Scientist: How does the starting nanobody sit on its target, a bacterial ParE-like toxin domain-containing protein? These are the sequences, numbered sequentially along each chain.

Target: MHYTTRRFWKCYDDLPPQVQETADQCYELLKADPSHPSLHFKKIGKKYWSVRAGLDYRALGVEVESGISWFWIGTHAEYDKLIGKL

Starting nanobody: QVKLQQSGGGLVQPGGSLRLSCAASESISNIRAMGWYRQAPGNQRELVATIFPRGSKIYADSVKGRFTISRDNAKNTVYLQMNNLEPGDTAVYYCNLVQRDGESGDLDYWGQGTQVTVSS

Here is the predicted structure of the unmutated complex.
Amino acid sequence: MHYTTRRFWKCYDDLPPQVQETADQCYELLKADPSHPSLHFKKIGKKYWSVRAGLDYRALGVEVESGISWFWIGTHAEYDKLIGKL
Amino acid sequence: QVKLQQSGGGLVQPGGSLRLSCAASESISNIRAMGWYRQAPGNQRELVATIFPRGSKIYADSVKGRFTISRDNAKNTVYLQMNNLEPGDTAVYYCNLVQRDGESGDLDYWGQGTQVTVSS
Repeated sequence: MHYTTRRFWKCYDDLPPQVQETADQCYELLKADPSHPSLHFKKIGKKYWSVRAGLDYRALGVEVESGISWFWIGTHAEYDKLIGKL
Repeated sequence: QVKLQQSGGGLVQPGGSLRLSCAASESISNIRAMGWYRQAPGNQRELVATIFPRGSKIYADSVKGRFTISRDNAKNTVYLQMNNLEPGDTAVYYCNLVQRDGESGDLDYWGQGTQVTVSS
């Protein structure tokens, strides 16, 4: 089960419109087929999960009781800084 | 409450064509995606095609080149043109509309389903 937070949507709203559509494509695909190779859906540490939204963007989620709660989306560079602090 | 009314479907021979329609009962703001899923007996529901507000589309590998998704925003309707149908396309087809809810995440609306049968 996949959930999104208010923080996720705030990050999403700051994205260029083309990237927003790429993120929408990835999220629909994630809900339909999480093993699809373009997603690179993978676990980060014990509680976090990531997907790729095109070449330059990433999304992060945290494992919750009934699934994954996606709390952030942004550039690959911001992602690298974020995962370095986890 | 928004309702999705599906039409089309039916029985067709292999190689045949069908067009599915899905009309929303009212205009919906903040649509993130509209699309089609299908479910054959004993299988999980699988994505068939999705169209996005800026016009991009995704298709399942099994239908690429044979199926075309399109929409008519003035009629709040999404279409699935299915060509060169195969017995493996036999399933109940469901229309899906995804609306962004800023406080609750996504709201998914589902059509009632329509049977497509491709007889051997």

Colleague: It lies across a largely helical face. In its CDR2, Phe52 rests against target Glu21, Asp24, Gln25 and Glu28, while Arg54 and Ser56 bond to Glu21. Arg32 in CDR1 pairs with target Asp24. In CDR3, Arg100, Glu103 and Asp106 form salt bridges with target Asp13, Arg6 and Lys31, respectively. All structures and outcomes here are computed, with no experiment behind them.

Scientist: Each step alters the incumbent, the best design so far. Is the A33S, F52L, G55D variant a weaker or stronger partner?

Colleague: Much weaker, the prediction says, with no reliable placement on the target. Binder Ala33 and Phe52 both lay against target Glu28, and Gly55 grazed Glu21. Lost packing or an acid beside Glu21 could be responsible, but the substitutions can't be separated.

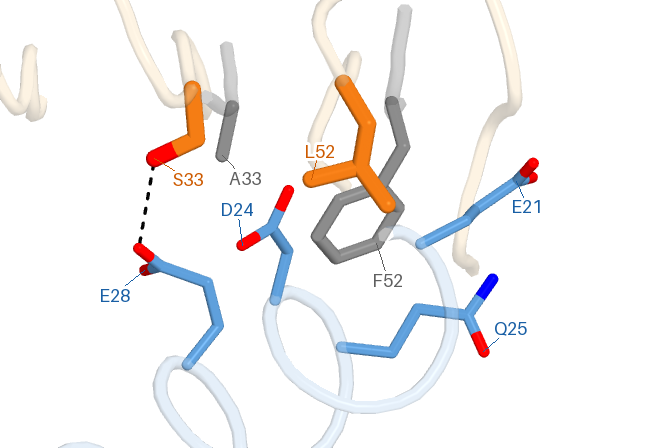
F52L and A33S near target Glu21, Asp24, Gln25 and Glu28, with old side chains gray, new ones orange and target residues blue. These views use one predicted model apiece and draw its polar contacts as dashes; the description keeps to bonds found in a majority of the models.

Scientist: Assess whether F52L with R54P damages binding.

Colleague: It does; predicted binding suffers badly, and no dependable pose emerges. Binder Arg54 touched target Pro17 and held Glu21 through a salt bridge and a backbone hydrogen bond. Proline lacks both the charge and a backbone NH, while leucine offers less surface than Phe52.

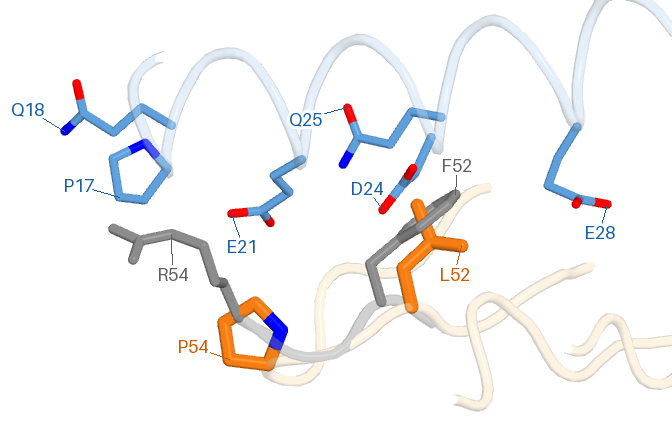
F52L and R54P near target Pro17, Glu21, Asp24 and Glu28.

Scientist: Does R54P with G55I improve binding, or is it a liability?

Colleague: It's a serious liability in the model, which can't settle on a complex. The binder keeps Phe52 but again gives up the arginine facing target Glu21. Branched isoleucine might also strain a turn that glycine makes easily.

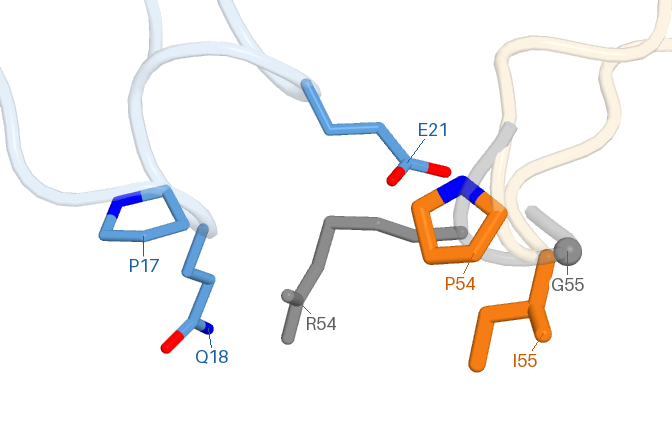
R54P and G55I laid onto the earlier design's pose, near target Pro17, Gln18 and Glu21.

Scientist: Is complex formation favoured or disfavoured by F52Q?

Colleague: Strongly disfavoured, by prediction, and the docking becomes uncertain. This substitution stands alone, so binder position 52 clearly matters. Although target Glu21, Asp24, Gln25 and Glu28 are polar, their side-chain carbons probably offer a platform that suits a hydrophobic ring better than an amide.

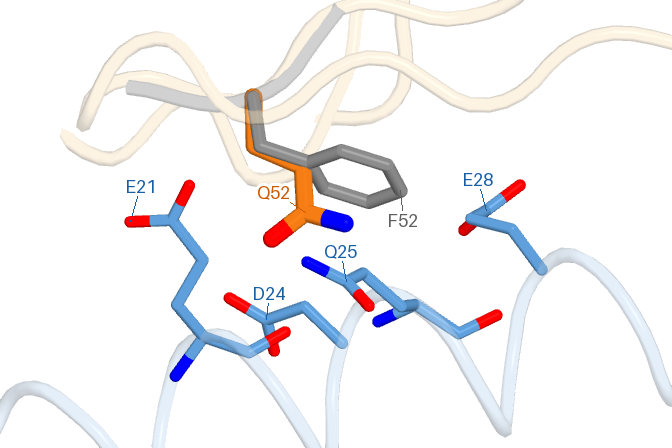
F52Q laid onto the earlier design's pose, near target Glu21, Asp24, Gln25 and Glu28.

Scientist: Is V98P with E103R likely to strengthen binding?

Colleague: No, it is expected to weaken it, and the pose is unresolved. Binder Glu103 paired with target Arg6, so arginine could turn attraction into repulsion. Val98 only brushed target Glu28 and Lys31, though proline might distort CDR3.

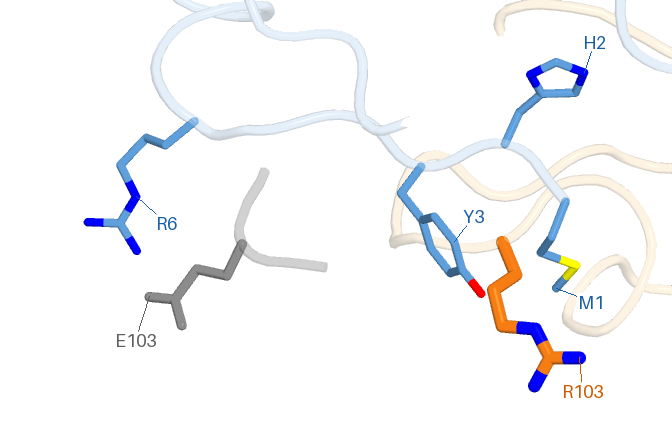
E103R laid onto the earlier design's pose, near target Met1, His2, Tyr3 and Arg6.

Scientist: Will the target be bound less tightly after R54Q and G105P?

Colleague: Yes, far less tightly in the prediction, with no trustworthy arrangement. Glutamine can't reproduce Arg54's salt bridge to target Glu21. Proline also stiffens the binder where Gly105 skimmed target Thr4 and Trp9, so either could contribute.

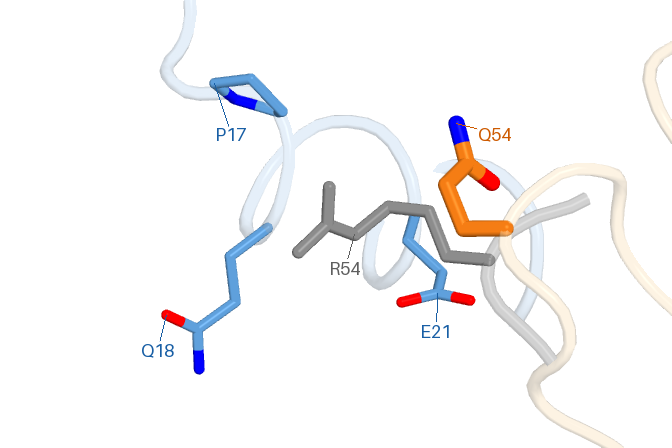
R54Q near target Pro17, Gln18 and Glu21.

Scientist: Is the R100K, D108E variant a weaker or stronger partner?

Colleague: Weaker, it appears from the model, which leaves its position in doubt. Binder Arg100 lay on target Trp9 and paired with Asp13, while Asp108 just reached Lys31. Both charges are preserved, so shape or reach may matter: lysine lacks arginine's flat guanidinium group.

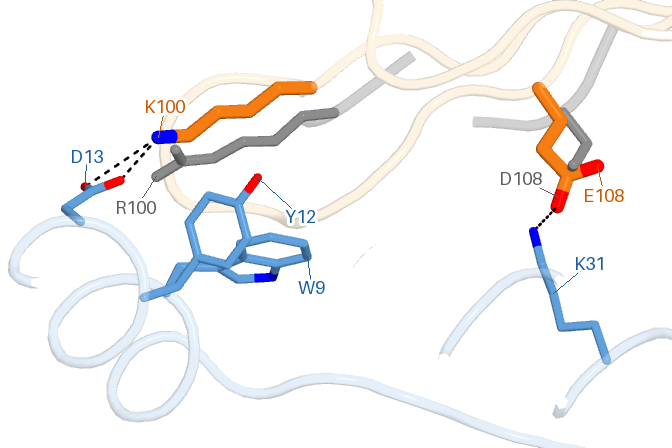
R100K and D108E near target Trp9, Tyr12, Asp13 and Lys31.

Scientist: Assess whether P53R damages binding.

Colleague: It doesn't; predicted binding improves, and this becomes the incumbent. Binder Pro53 grazed target Glu21, and arginine only grazes Gln20 and Glu21, so contacts don't explain the gain. A positive charge may simply suit this acidic stretch.

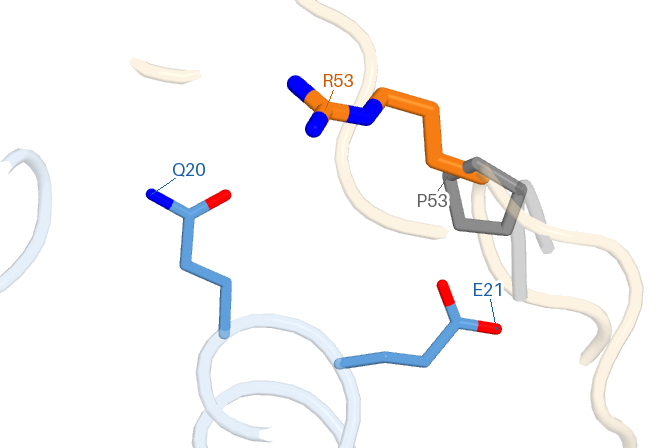
P53R near target Gln20 and Glu21.

Scientist: Does combining A33H, I58Q and E103L improve binding, or is it a liability?

Colleague: It's a major predicted liability, without a credible pose. Histidine may crowd the space where binder Ala33 met target Glu28. Ile58, which touched target Leu29, turns polar, and Glu103's salt bridge to target Arg6 is no longer possible. Any could be at fault.

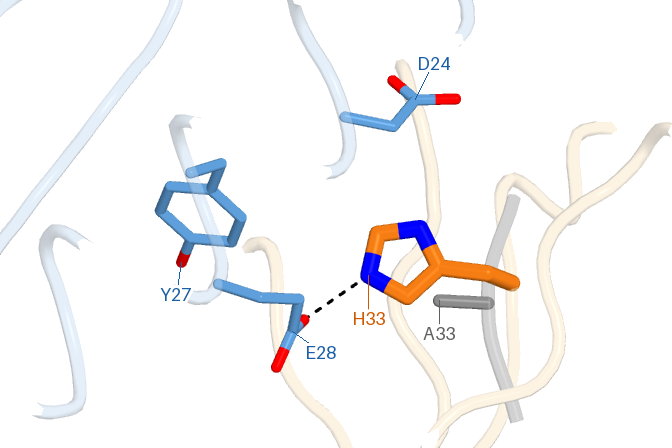
A33H near target Asp24, Tyr27 and Glu28.

Scientist: Is complex formation favoured or disfavoured by F52M with G102N?

Colleague: Favoured, the model says, and both carry forward. Methionine, long and hydrophobic, covers the same target residues as Phe52. Binder Asn102 reaches target Trp9, where glycine made no lasting contact, and Arg32 now leans on target Tyr27, though Ser56 loses its hydrogen bond to target Gln25. Neither substitution can take sole credit.

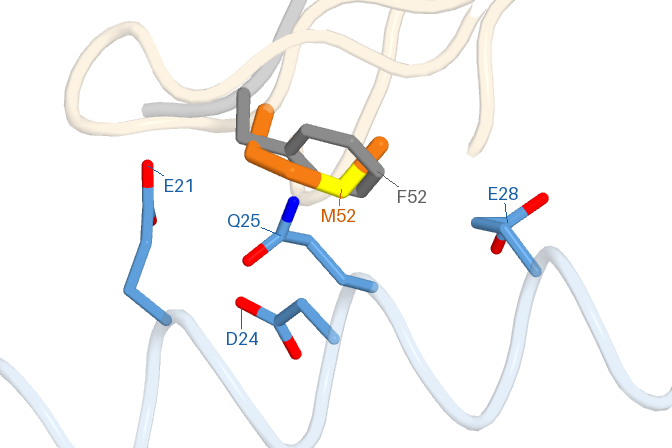
F52M near target Glu21, Asp24, Gln25 and Glu28.

Scientist: Is R100Y with D106Y likely to strengthen binding?

Colleague: No, it is predicted to weaken it greatly, despite plausible contacts. Binder Tyr100 touches target Trp9 and Tyr12 and hydrogen-bonds to Asp13; Tyr106 touches Trp9 and Tyr27 and bonds to Asp24. But the salt bridges to Asp13 and Lys31 vanish, and binder Arg32 loses Trp9, Tyr27 and Glu28. The rings seem to displace more than they supply.

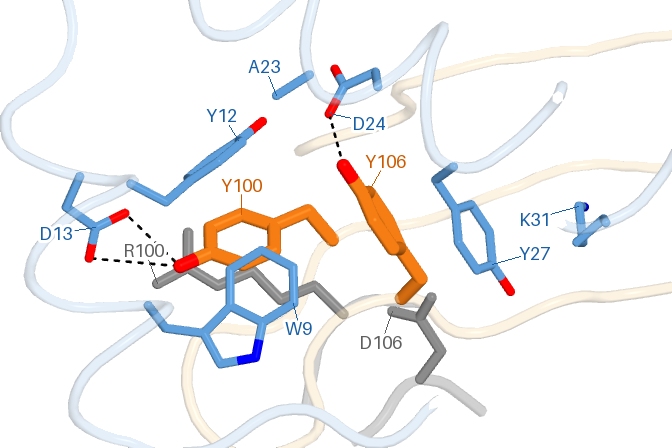
D106Y and R100Y near target Trp9, Tyr12, Asp13, Asp24, Tyr27 and Lys31.

Scientist: Will the target be bound less tightly after R32Y, T50H and R54L?

Colleague: Yes, much less tightly by prediction, with no settled orientation. Binder Arg32 paired with target Asp24 and Glu28, and Arg54 bonded to Gln20 and Glu21. Both charges leave an acidic surface, while histidine adds bulk where Thr50 brushed Glu28. Their shares are unknown.

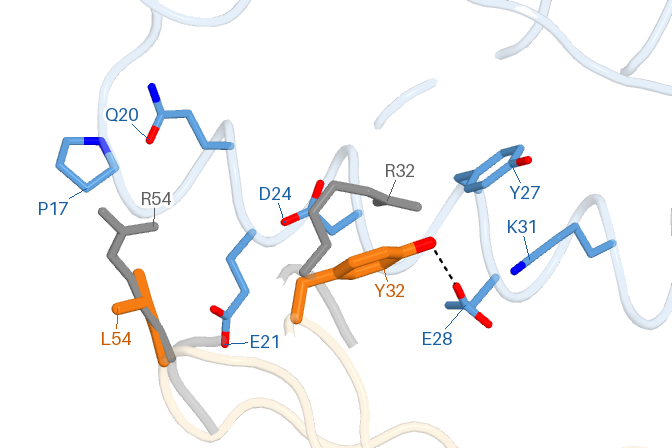
R32Y and R54L near target Pro17, Gln20, Glu21, Asp24, Tyr27 and Glu28.

Scientist: Is the R53K, V98T, R100F variant a weaker or stronger partner?

Colleague: Far weaker, it appears, and the model can't place it reliably. In the incumbent, Arg53 hydrogen-bonds to target Tyr12 and Gln20, which lysine may struggle to bridge. Phenylalanine can't replace Arg100's pairing with target Asp13. Val98 had only slight contact, but threonine can't be cleared.

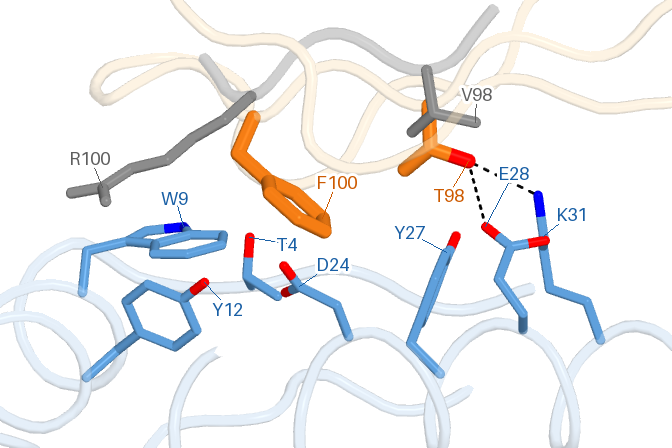
R100F and V98T near target Trp9, Tyr12, Tyr27, Glu28 and Lys31.

Scientist: Assess whether R32L with D106L damages binding.

Colleague: It doesn't; modelled binding improves, making a new incumbent. Both old residues had salt bridges, but also like-charged neighbours: Arg32 near target Lys31, Asp106 near target Glu28. Now Leu32 touches target Asp24, and Leu106 nestles against Thr4, Trp9 and Tyr27. Binder Arg53 takes up pairing with Asp24 and Thr50 bonds to Glu28, though Asn102 leaves Trp9. Together, the leucines seem to trade conflicted charges for hydrophobic contact.

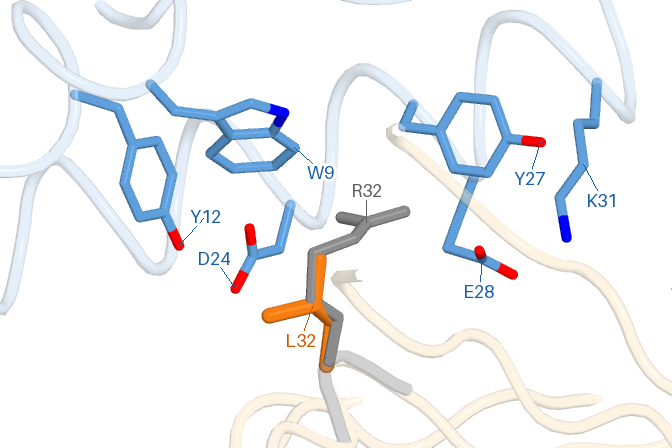
R32L near target Trp9, Tyr12, Asp24, Tyr27, Glu28 and Lys31.

Scientist: Does N96A with D108S improve binding, or is it a liability?

Colleague: It's a liability, according to the prediction. Binder Asn96 hydrogen-bonded to target Lys31, while Asp108 paired with that lysine and bonded to Tyr27. Neither smaller replacement keeps a steady contact, which probably loosens this edge of the interface.

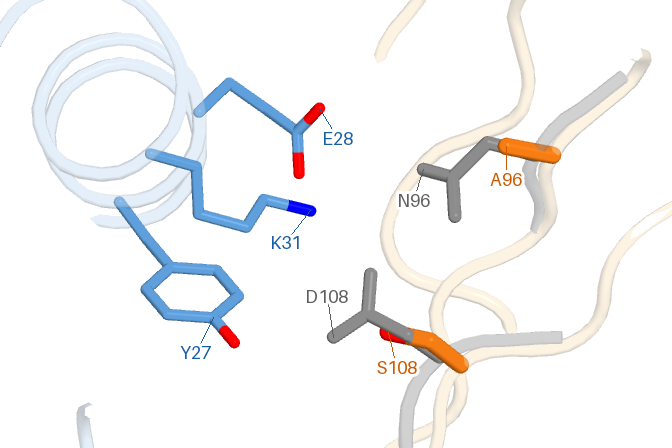
D108S and N96A near target Tyr27, Glu28 and Lys31.

Scientist: Is complex formation favoured or disfavoured by M52F, S104D and G105S?

Colleague: Favoured in the model, and all three enter the incumbent. Binder Ser104 had no stable contact, whereas Asp104 pairs with target Arg6, rests on Trp9 and makes backbone hydrogen bonds with Thr4 and Trp9. Phe52 covers the same patch as methionine, and Ser105 merely brushes Thr4. Framework Tyr37 gains a bond to target Glu28, while Gly55 and Ser56 lose backbone bonds to Glu21. Asp104 is the likeliest contributor, though it isn't tested alone.

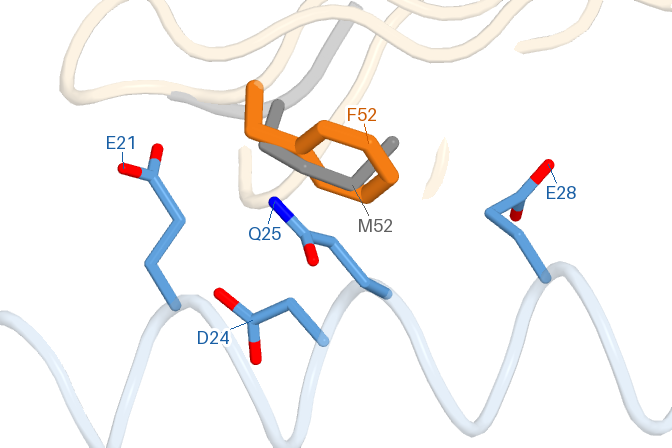
M52F near target Glu21, Asp24, Gln25 and Glu28.

Scientist: Is I58N with D108L likely to strengthen binding?

Colleague: No, the model suggests it weakens it. Binder Leu108 still touches target Lys31 but loses the salt bridge and the hydrogen bond to Tyr27. Removing the acid from beside target Glu28 apparently doesn't compensate. Position 58 stays marginal, shifting from target Glu28 to Gln25, and Phe52 slips off Glu21.

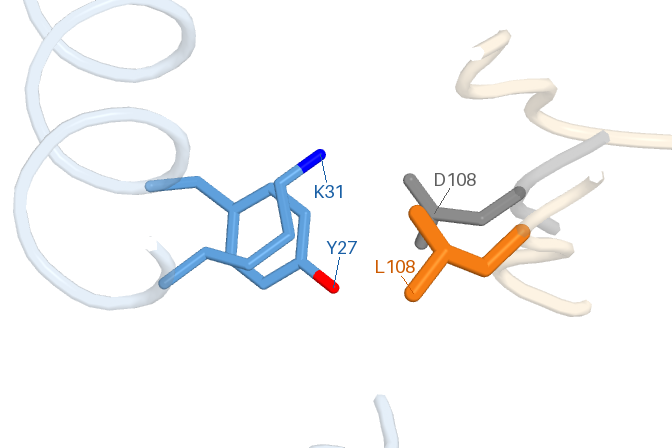
D108L near target Tyr27 and Lys31.

Scientist: Will the target be bound less tightly after F52H, R100V and L106Y?

Colleague: Yes, far less tightly in the model, with no convincing pose. Histidine makes binder position 52 smaller and more polar, valine can't pair with target Asp13 as Arg100 did, and tyrosine may overfill Leu106's place against target Thr4, Trp9 and Tyr27. The blame can't be divided.

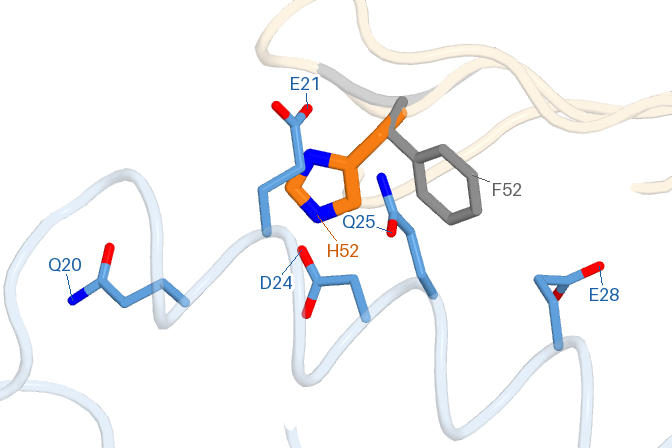
F52H laid onto the earlier design's pose, near target Gln20, Glu21, Asp24, Gln25 and Glu28.

Scientist: Is the D108G variant a weaker or stronger partner?

Colleague: Weaker, by prediction. Glycine abandons Asp108's contacts with target Tyr27 and Lys31, and binder Asn96, Val98 and Leu106 lose hold of target Lys31, Tyr27 and Thr4, respectively. This lone substitution suggests the aspartate also steadies the surrounding loop.

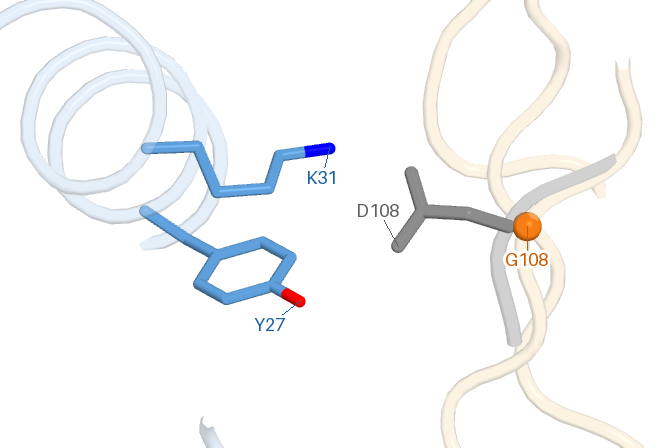
D108G near target Tyr27 and Lys31.

Scientist: Which design is best overall?

Colleague: The one carrying R32L, P53R, G102N, S104D, G105S and D106L, with position 52 back at phenylalanine. It is predicted to bind far better than the start, through a confidently modelled interface.

Final nanobody: QVKLQQSGGGLVQPGGSLRLSCAASESISNILAMGWYRQAPGNQRELVATIFRRGSKIYADSVKGRFTISRDNAKNTVYLQMNNLEPGDTAVYYCNLVQRDNEDSLLDYWGQGTQVTVSS

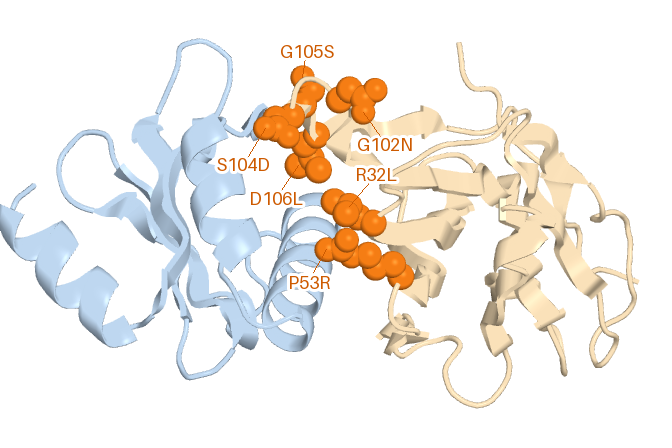
The whole final complex, target pale blue and binder pale orange, with side chains that differ from the start as orange spheres.

Scientist: What does this target want from a binder?

Colleague: The predictions favour phenylalanine or methionine at binder position 52, over target Glu21, Asp24, Gln25 and Glu28, with Arg53 and Arg54 alongside to engage that acidic helix. In CDR3 they favour Arg100 for target Trp9 and Asp13, Asp104 for Arg6, and Asn96 with Asp108 for Lys31. Leucines at binder positions 32 and 106 work as a pair, the latter against target Trp9 and Tyr27.

They argue against polar side chains at 52 and against losing the aspartate at 108, where even a glutamate variant fares worse. Every variant replacing Arg54 or Arg100, introducing a loop proline or putting tyrosine at 106 also falls behind, but always alongside other substitutions, so those warnings are less certain.